Researcher: The target is a bacterial protein containing a polymerase nucleotidyl transferase domain, and the binder is a nanobody. Both are numbered sequentially along the chains shown, without antibody numbering.

Target: MPRLEKREEILEKLGELKPLLKQEYGVVKLGLFGSVAWGDNTEDSDVDILIEVQRPKFTLFDFVGLKQFLEEKLNCKVDLVMERAIKPRLRKSIFSEVIYV

Starting design: QVQLVESGGGLVQPGGSLRLSCAASRSIDDFQLVGWYRQAPGKERESVASHFSYDGTDYADSVKGRFTISRDNAKNTVYLQMNSLKPEDTAVYYCTTVELFSGALSWGQGTQVTVSS

Modelled complex:
């Protein structure tokens, strides 16, 4: 099974969704990381998505809604991560592997 | 997933104070977001306080200035300090977490807060 086909499929969908995500959720950075990004995923691997949001009121409910929306559109489990929620000591490592759309 | 247990609810008079506690079954350092929701009878759930790790707290406009979310990492506990309570604050209050990386959501069983004369 070509693992890069899943990566490219996800990246294409994220690129198509980015304008809507900016409009509805204030998403200003959107990227793929983790096993799907580097092609070492399994068939059941979750999709790791990094976001940064610039919006005055972005609540827990908005986060949950965004995660669920992405899972519906991508038809897979999504591990949604806010960039600013990452421990400082982990940021360099994680940001170096992100594929932004 | 993580187990969350809320406590500290009760009956209080208008103008009074309560502190809600949410004990987590594991380290709250592993959460990208912790928060409190409430649901009053006949109403939809509403976000009360959302705390993003490493900066950023959002409060509902109706509670801003009166409620304060805080955490004690050593005790794996999240708090909601509620001051100047009003009858419209009457609801079941739920603690909510989002795990870092997995994004897994957890809710507790809720604790009843009743503000009445």

How does the nanobody sit?

Modeller: It covers a largely hydrophobic surface. Its L33, Y37, S50 and T96 surround the target's helical L60, and its F52 lies against target F58 and M82. In CDR3, V98 meets target F63, while F101 reaches target F33, L90 and I94. The binder's Q32 hydrogen-bonds to the backbone of a target strand at L80 and M82, and its D61 forms a salt bridge with target K57. All structures and outcomes here come from a structural model, so they are plausible predictions that have not been measured.

Researcher: Each trial is compared with the parent sequence, the best design up to that point. What does F101H do in CDR3?

Modeller: It is predicted to weaken binding. The phenylalanine rests among target F33, L90 and I94, and with histidine the nanobody cannot be placed reliably. A smaller, more polar ring probably suits these oily neighbours poorly. F101 stays.

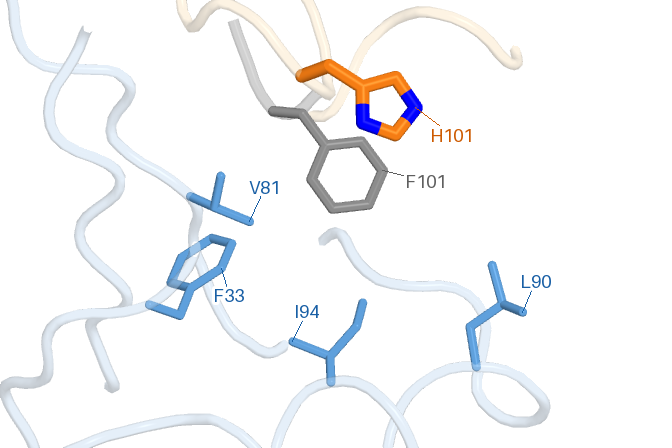
F101H near target F33, V81, L90 and I94, with the old side chain gray, the new one orange and target residues blue. Throughout, dashed lines are the polar contacts of just the one model drawn; the discussion ignores those that don't recur across predictions.

Researcher: And L33A, in CDR1?

Modeller: Predicted binding is greatly improved. Alanine still touches target L60, as leucine did. Around it, the binder's F52 gains contact with target L60 and F63, and its V98 with L60, while its T96 loses that contact. The leucine may have crowded the site, keeping its neighbours from closing in. L33A joins the parent sequence.

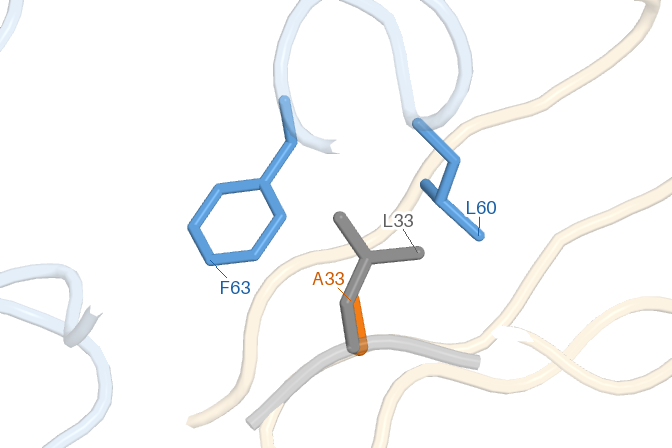
L33A with target L60 and F63.

Researcher: What about G35E, further along CDR1?

Modeller: That is a poorer predicted binder. Glycine only grazes target L60, whereas glutamate lies against target T59 and L60 and hydrogen-bonds to the L60 backbone. However, the binder's F52 trades target L60 and F63 for R84, and its D58 leaves target K57. The new contacts seem to displace more useful ones, so glycine remains.

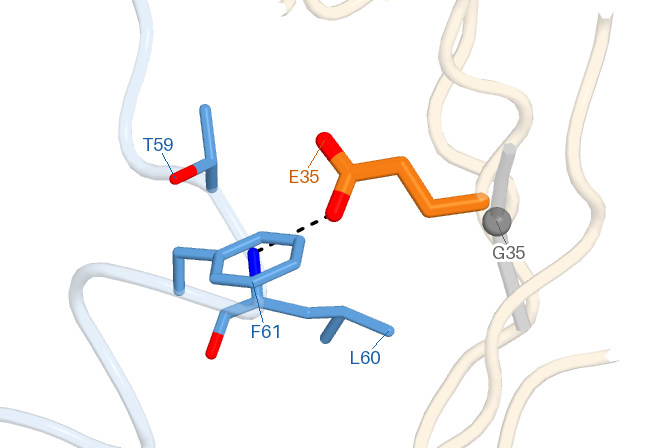
G35E beside target T59, L60 and F61.

Researcher: How does V98I fare in CDR3?

Modeller: It is expected to enhance affinity. Valine and isoleucine both contact target L60 and F63, so the partners are the same. The extra carbon probably fills the space between them more snugly while keeping the position nonpolar. The parent sequence now carries L33A/V98I.

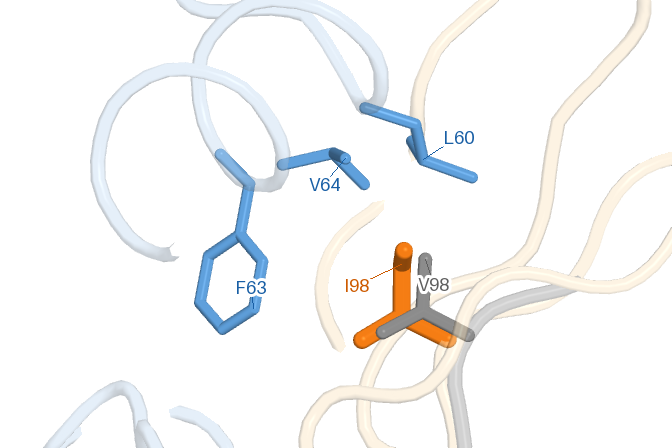
V98I alongside target L60, F63 and V64.

Researcher: What happens with G35A?

Modeller: It is predicted to bind much worse. The methyl group turns glycine's glancing contact with target L60 into a direct one, and the binder's F101 picks up target F33. But its S47, Y54 and D58 lose target T59, I86 and K57, respectively. Taken with G35E, this suggests that a side chain here disturbs how the nanobody seats, although the contacts don't explain why alanine costs more than glutamate. G35 is kept.

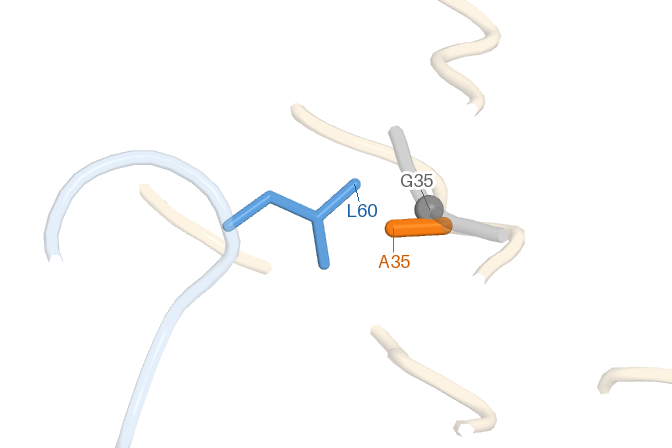
G35A next to target L60.

Researcher: And D29P/G103K, changing CDR1 and CDR3 together?

Modeller: Predicted binding is sharply reduced. In the parent sequence, D29 only brushes target K87, and G103 skims target F63, K67 and L80. The variant has no dependable bound arrangement. Proline could distort CDR1, or lysine could crowd the surface and repel target K67, but the effects cannot be separated. Neither substitution is retained.

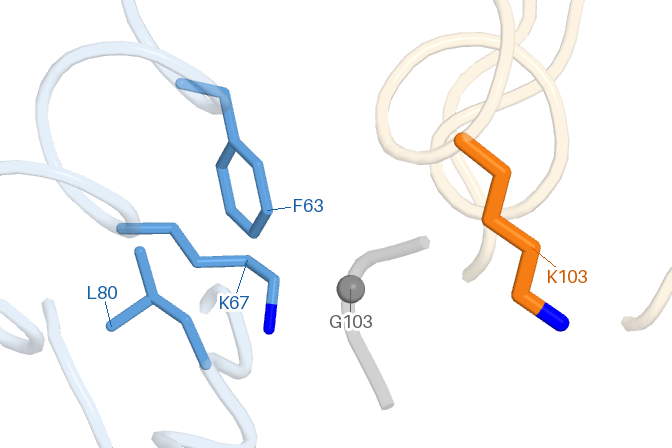
G103K laid onto the earlier design's pose, with target F63, K67 and L80.

Researcher: What does L100S do in CDR3?

Modeller: Predicted binding is essentially unchanged. Leucine has just a light contact with target V81 and A85, and serine an equally light one with target L80 and V81. The binder's S102 gains a backbone-to-backbone hydrogen bond with target L80, without a net benefit. A large hydrophobic group appears unnecessary here, but the parent sequence keeps L100.

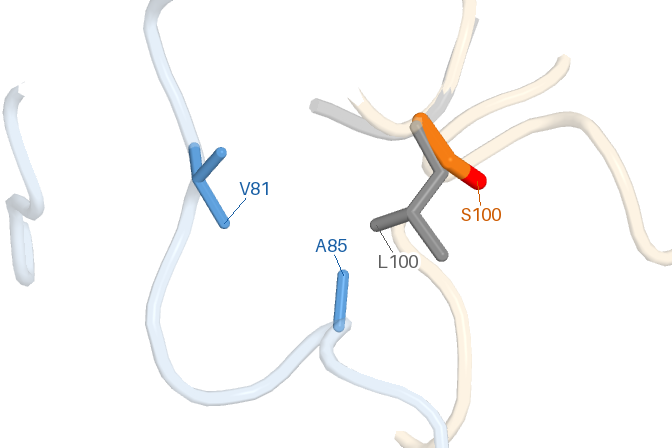
L100S near target V81 and A85.

Researcher: How about S53T/Y54G in CDR2?

Modeller: The pair is predicted to strengthen binding. Threonine keeps serine's contact with target A85. Tyrosine lay across target A85, I86, K87 and P88, whereas glycine scarcely reaches target R84. Elsewhere, the binder's D58 gains a hydrogen bond to the target's K57 backbone, and its L100 settles against target A85. Losing the ring might let the loop sit more comfortably, or threonine might steady it; neither can be credited alone. Both enter the parent sequence, alongside L33A/V98I.

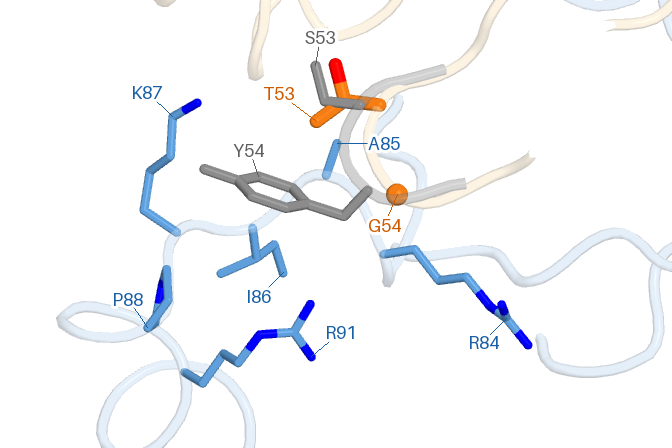
S53T/Y54G with target R84, A85, I86, K87, P88 and R91.

Researcher: What is the effect of F52I, also in CDR2?

Modeller: It makes a far poorer predicted binder. Phenylalanine spans target F58, T59, L60, F63 and M82, while isoleucine holds only F58 and M82. The binder's T96 regains target L60, but hydrogen bonds disappear between its D58, F101 and S102 and target K57, L80 and K67, respectively. Being hydrophobic is apparently not enough without the ring's reach and flat shape. F52 stays.

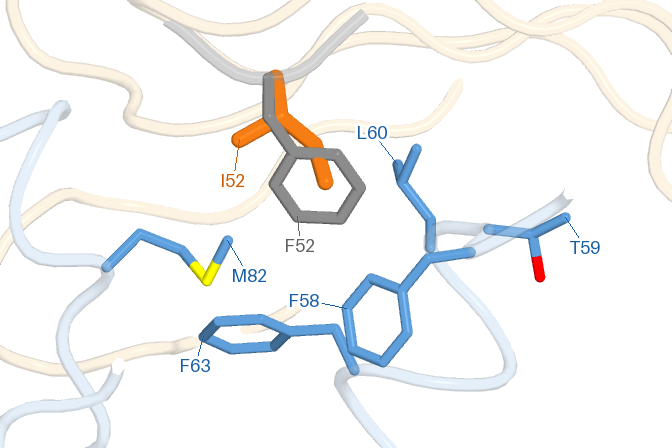
F52I among target F58, T59, L60, F63 and M82.

Researcher: And A33T/T96R, in CDR1 and CDR3?

Modeller: Together they are expected to reduce affinity greatly. The parent's A33 rests on target L60, with T96 at that leucine's fringe, and the variant yields no trustworthy complex. Both substitutions add bulk and polarity beside a nonpolar side chain. Crowding would fit the result of L33A, though either substitution could be responsible. Both are dropped.

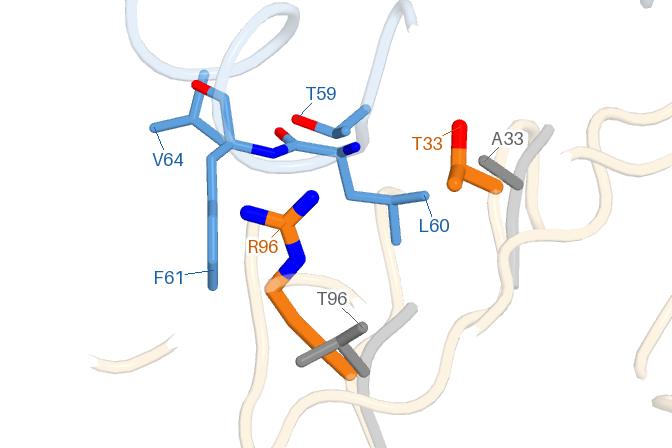
A33T/T96R laid onto the earlier design's pose, with target T59, L60, F61 and V64.

Researcher: What about F52W/I98P, in CDR2 and CDR3?

Modeller: This design is predicted to bind much worse. Tryptophan keeps most of phenylalanine's partners, exchanging target T59 for R84, while proline keeps target F63 but loses L60. The nanobody shifts: its Y37 gains hydrogen bonds to the target's L60 and F61 backbone, and its Q32 reaches target A85. Meanwhile its A33 leaves target L60, and its R45 and S47 leave target F61. The larger ring, the proline or both may spoil the fit around the helix. The parent sequence stands.

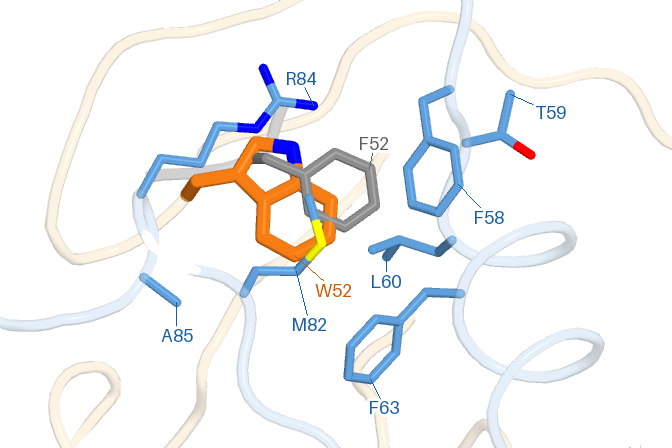
F52W with target F58, T59, L60, F63, M82, R84 and A85.

Researcher: How does F52A do on its own?

Modeller: It is predicted to weaken binding severely. With the ring that links target F58, L60, F63 and M82 removed, no convincing binding position emerges. A methyl group presumably leaves too much of that space empty, so phenylalanine is retained.

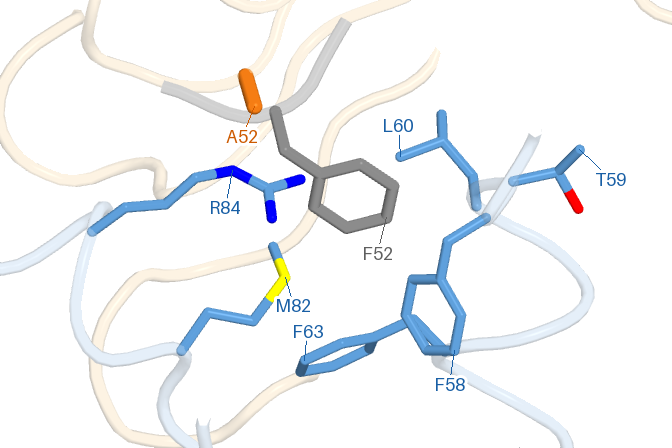
F52A amid target F58, T59, L60, F63, M82 and R84.

Researcher: And D58G in CDR2?

Modeller: Predicted binding stays about level. Aspartate touches target K57 and hydrogen-bonds to its backbone, while glycine makes no lasting contact. A close approach between the binder's K64 and target K57, both positive, also disappears. Relief of that repulsion may offset the loss, or the hydrogen bond may simply be worth little. D58 remains in the parent sequence.

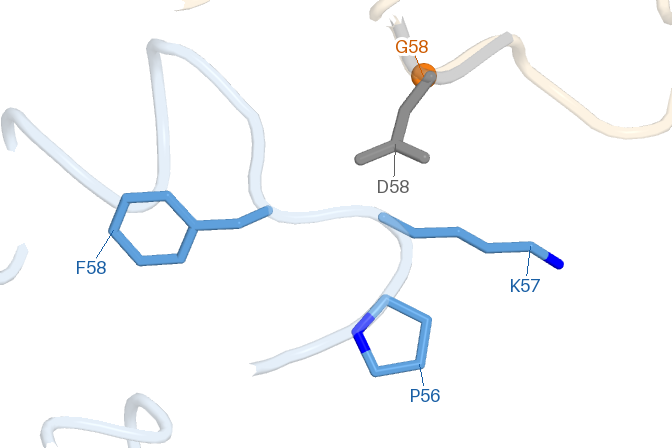
D58G beside target P56, K57 and F58.

Researcher: What does S102T do in CDR3?

Modeller: It leaves predicted binding much the same. Serine and threonine both hydrogen-bond to target K67 through their own backbone, which probably explains why the added methyl matters little. The substitution is not carried forward.

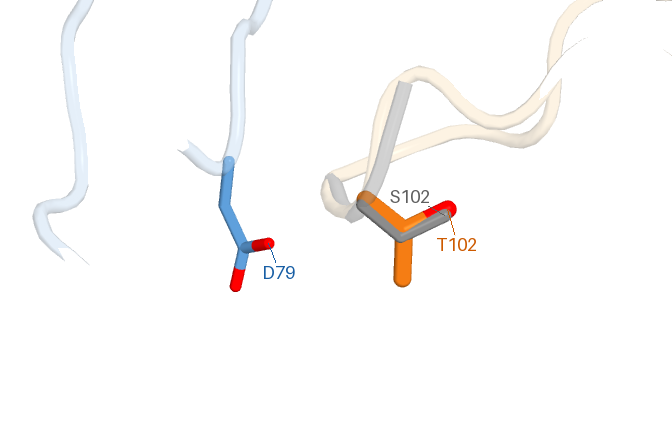
S102T near target D79.

Researcher: How about I98T?

Modeller: Predicted binding is greatly reduced. Isoleucine bridges target L60 and F63, but threonine reaches only F63, and the hydrogen bonds from the binder's D58, F101 and S102 are lost. Its D30 gains a salt bridge with target K87, and its S50 a hydrogen bond to the target's L60 backbone, yet these do not compensate. Threonine is about the size of valine, which reached both residues, so the polar hydroxyl is a likely cause. I98 stays.

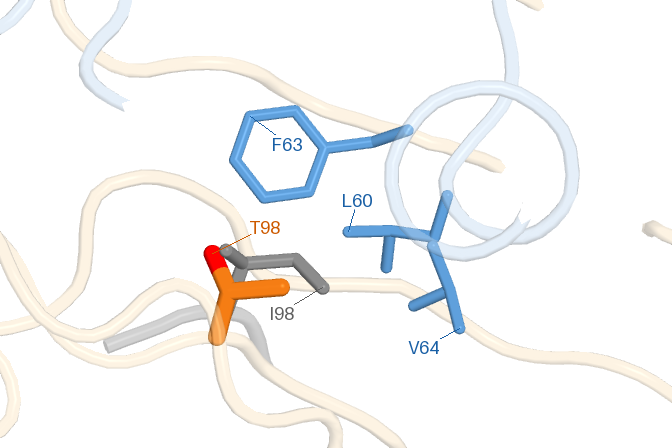
I98T with target L60, F63 and V64.

Researcher: What happens with D55Y in CDR2?

Modeller: There is no clear change in predicted binding. Aspartate forms a salt bridge with target R84. Tyrosine instead lies against target E52, M82 and R84 and hydrogen-bonds to E52, while the backbone of the binder's G54 bonds to R84. The broader contact seems only to repay the lost charge pairing, and the parent sequence keeps D55.

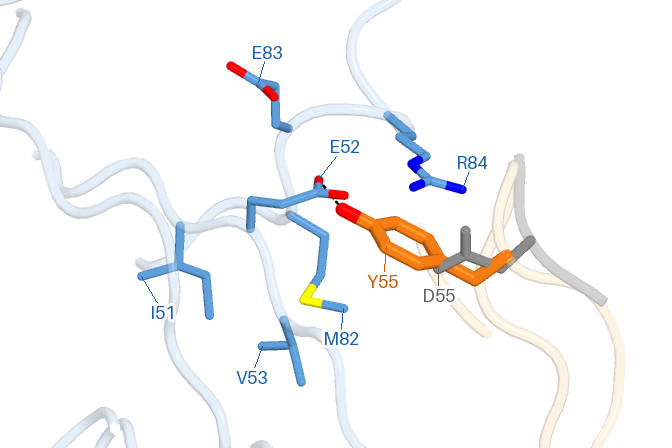
D55Y alongside target I51, E52, V53, M82, E83 and R84.

Researcher: And F52D?

Modeller: It is expected to reduce affinity drastically. Phenylalanine's contacts with target F58, T59, L60, F63 and M82 give way to a complex too uncertain to describe. Aspartate lacks the ring's bulk, and burying its charge among these mostly nonpolar residues would probably be costly too. F52 is kept.

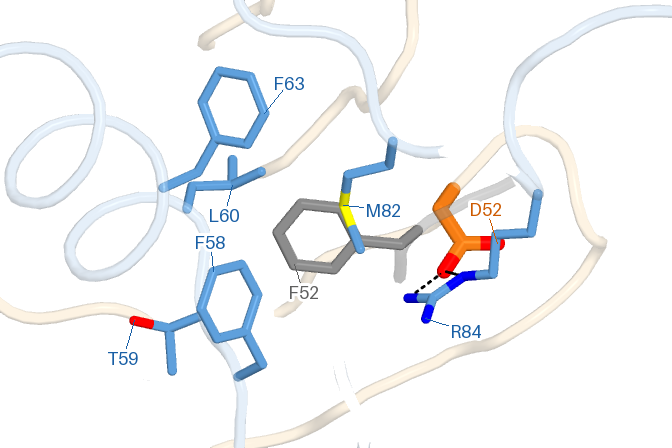
F52D with target F58, T59, L60, F63, M82 and R84.

Researcher: What about L105F in CDR3?

Modeller: Predicted binding is roughly unchanged. Leucine contacts target V64, and phenylalanine extends to target L60 and F61 as well. The contacts don't explain why that extra coverage brings no benefit. L105 remains.

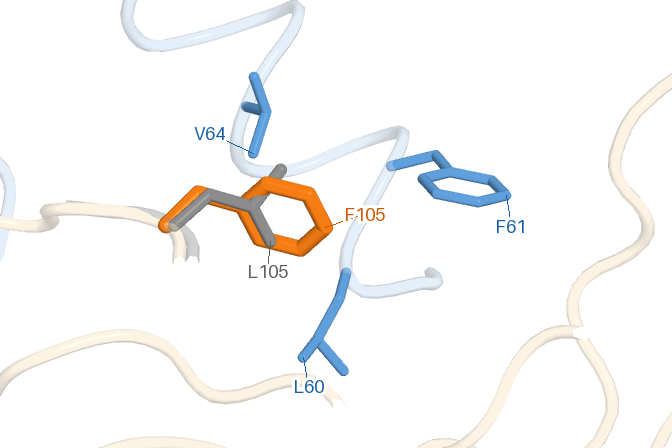
L105F near target L60, F61 and V64.

Researcher: Which design comes out best overall?

Modeller: L33A/S53T/Y54G/V98I, a far better predicted binder than the start, with a confidently modelled interface.

Final design: QVQLVESGGGLVQPGGSLRLSCAASRSIDDFQAVGWYRQAPGKERESVASHFTGDGTDYADSVKGRFTISRDNAKNTVYLQMNSLKPEDTAVYYCTTIELFSGALSWGQGTQVTVSS

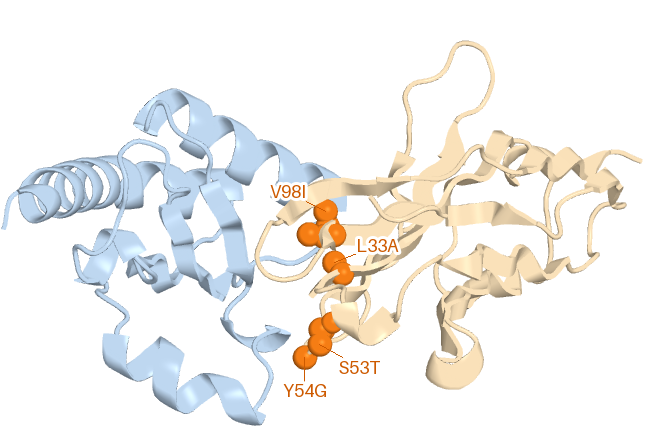
The whole final complex, with the target pale blue, the binder pale orange and the side chains that differ from the start as orange spheres.

Researcher: So what does this target want from a binder?

Modeller: The predictions favor a close, nonpolar fit around target L60 and F63. On the binder, that means phenylalanine at 52, reaching across to target F58 and M82, and isoleucine at 98, with room left by alanine at 33 and glycine at 35. Phenylalanine at 101 is favored over histidine against target L90 and I94, and T53 and G54 are favored as a pair. The binder's Q32 and F101 also hydrogen-bond to the target strand's backbone, and its Y37, R45 and S47 meet target F61, though Q32 and those framework residues are untested.

Positions 55, 58, 100, 102 and 105 each tolerate the substitution tried, without predicted gain. The predictions argue against bulk at 33, a side chain at 35, losing the ring at 52, polarity at 98 or 101, and the combinations D29P/G103K, A33T/T96R and F52W/I98P. Extra contacts or hydrogen bonds are not expected to help when they loosen the fit around target L60.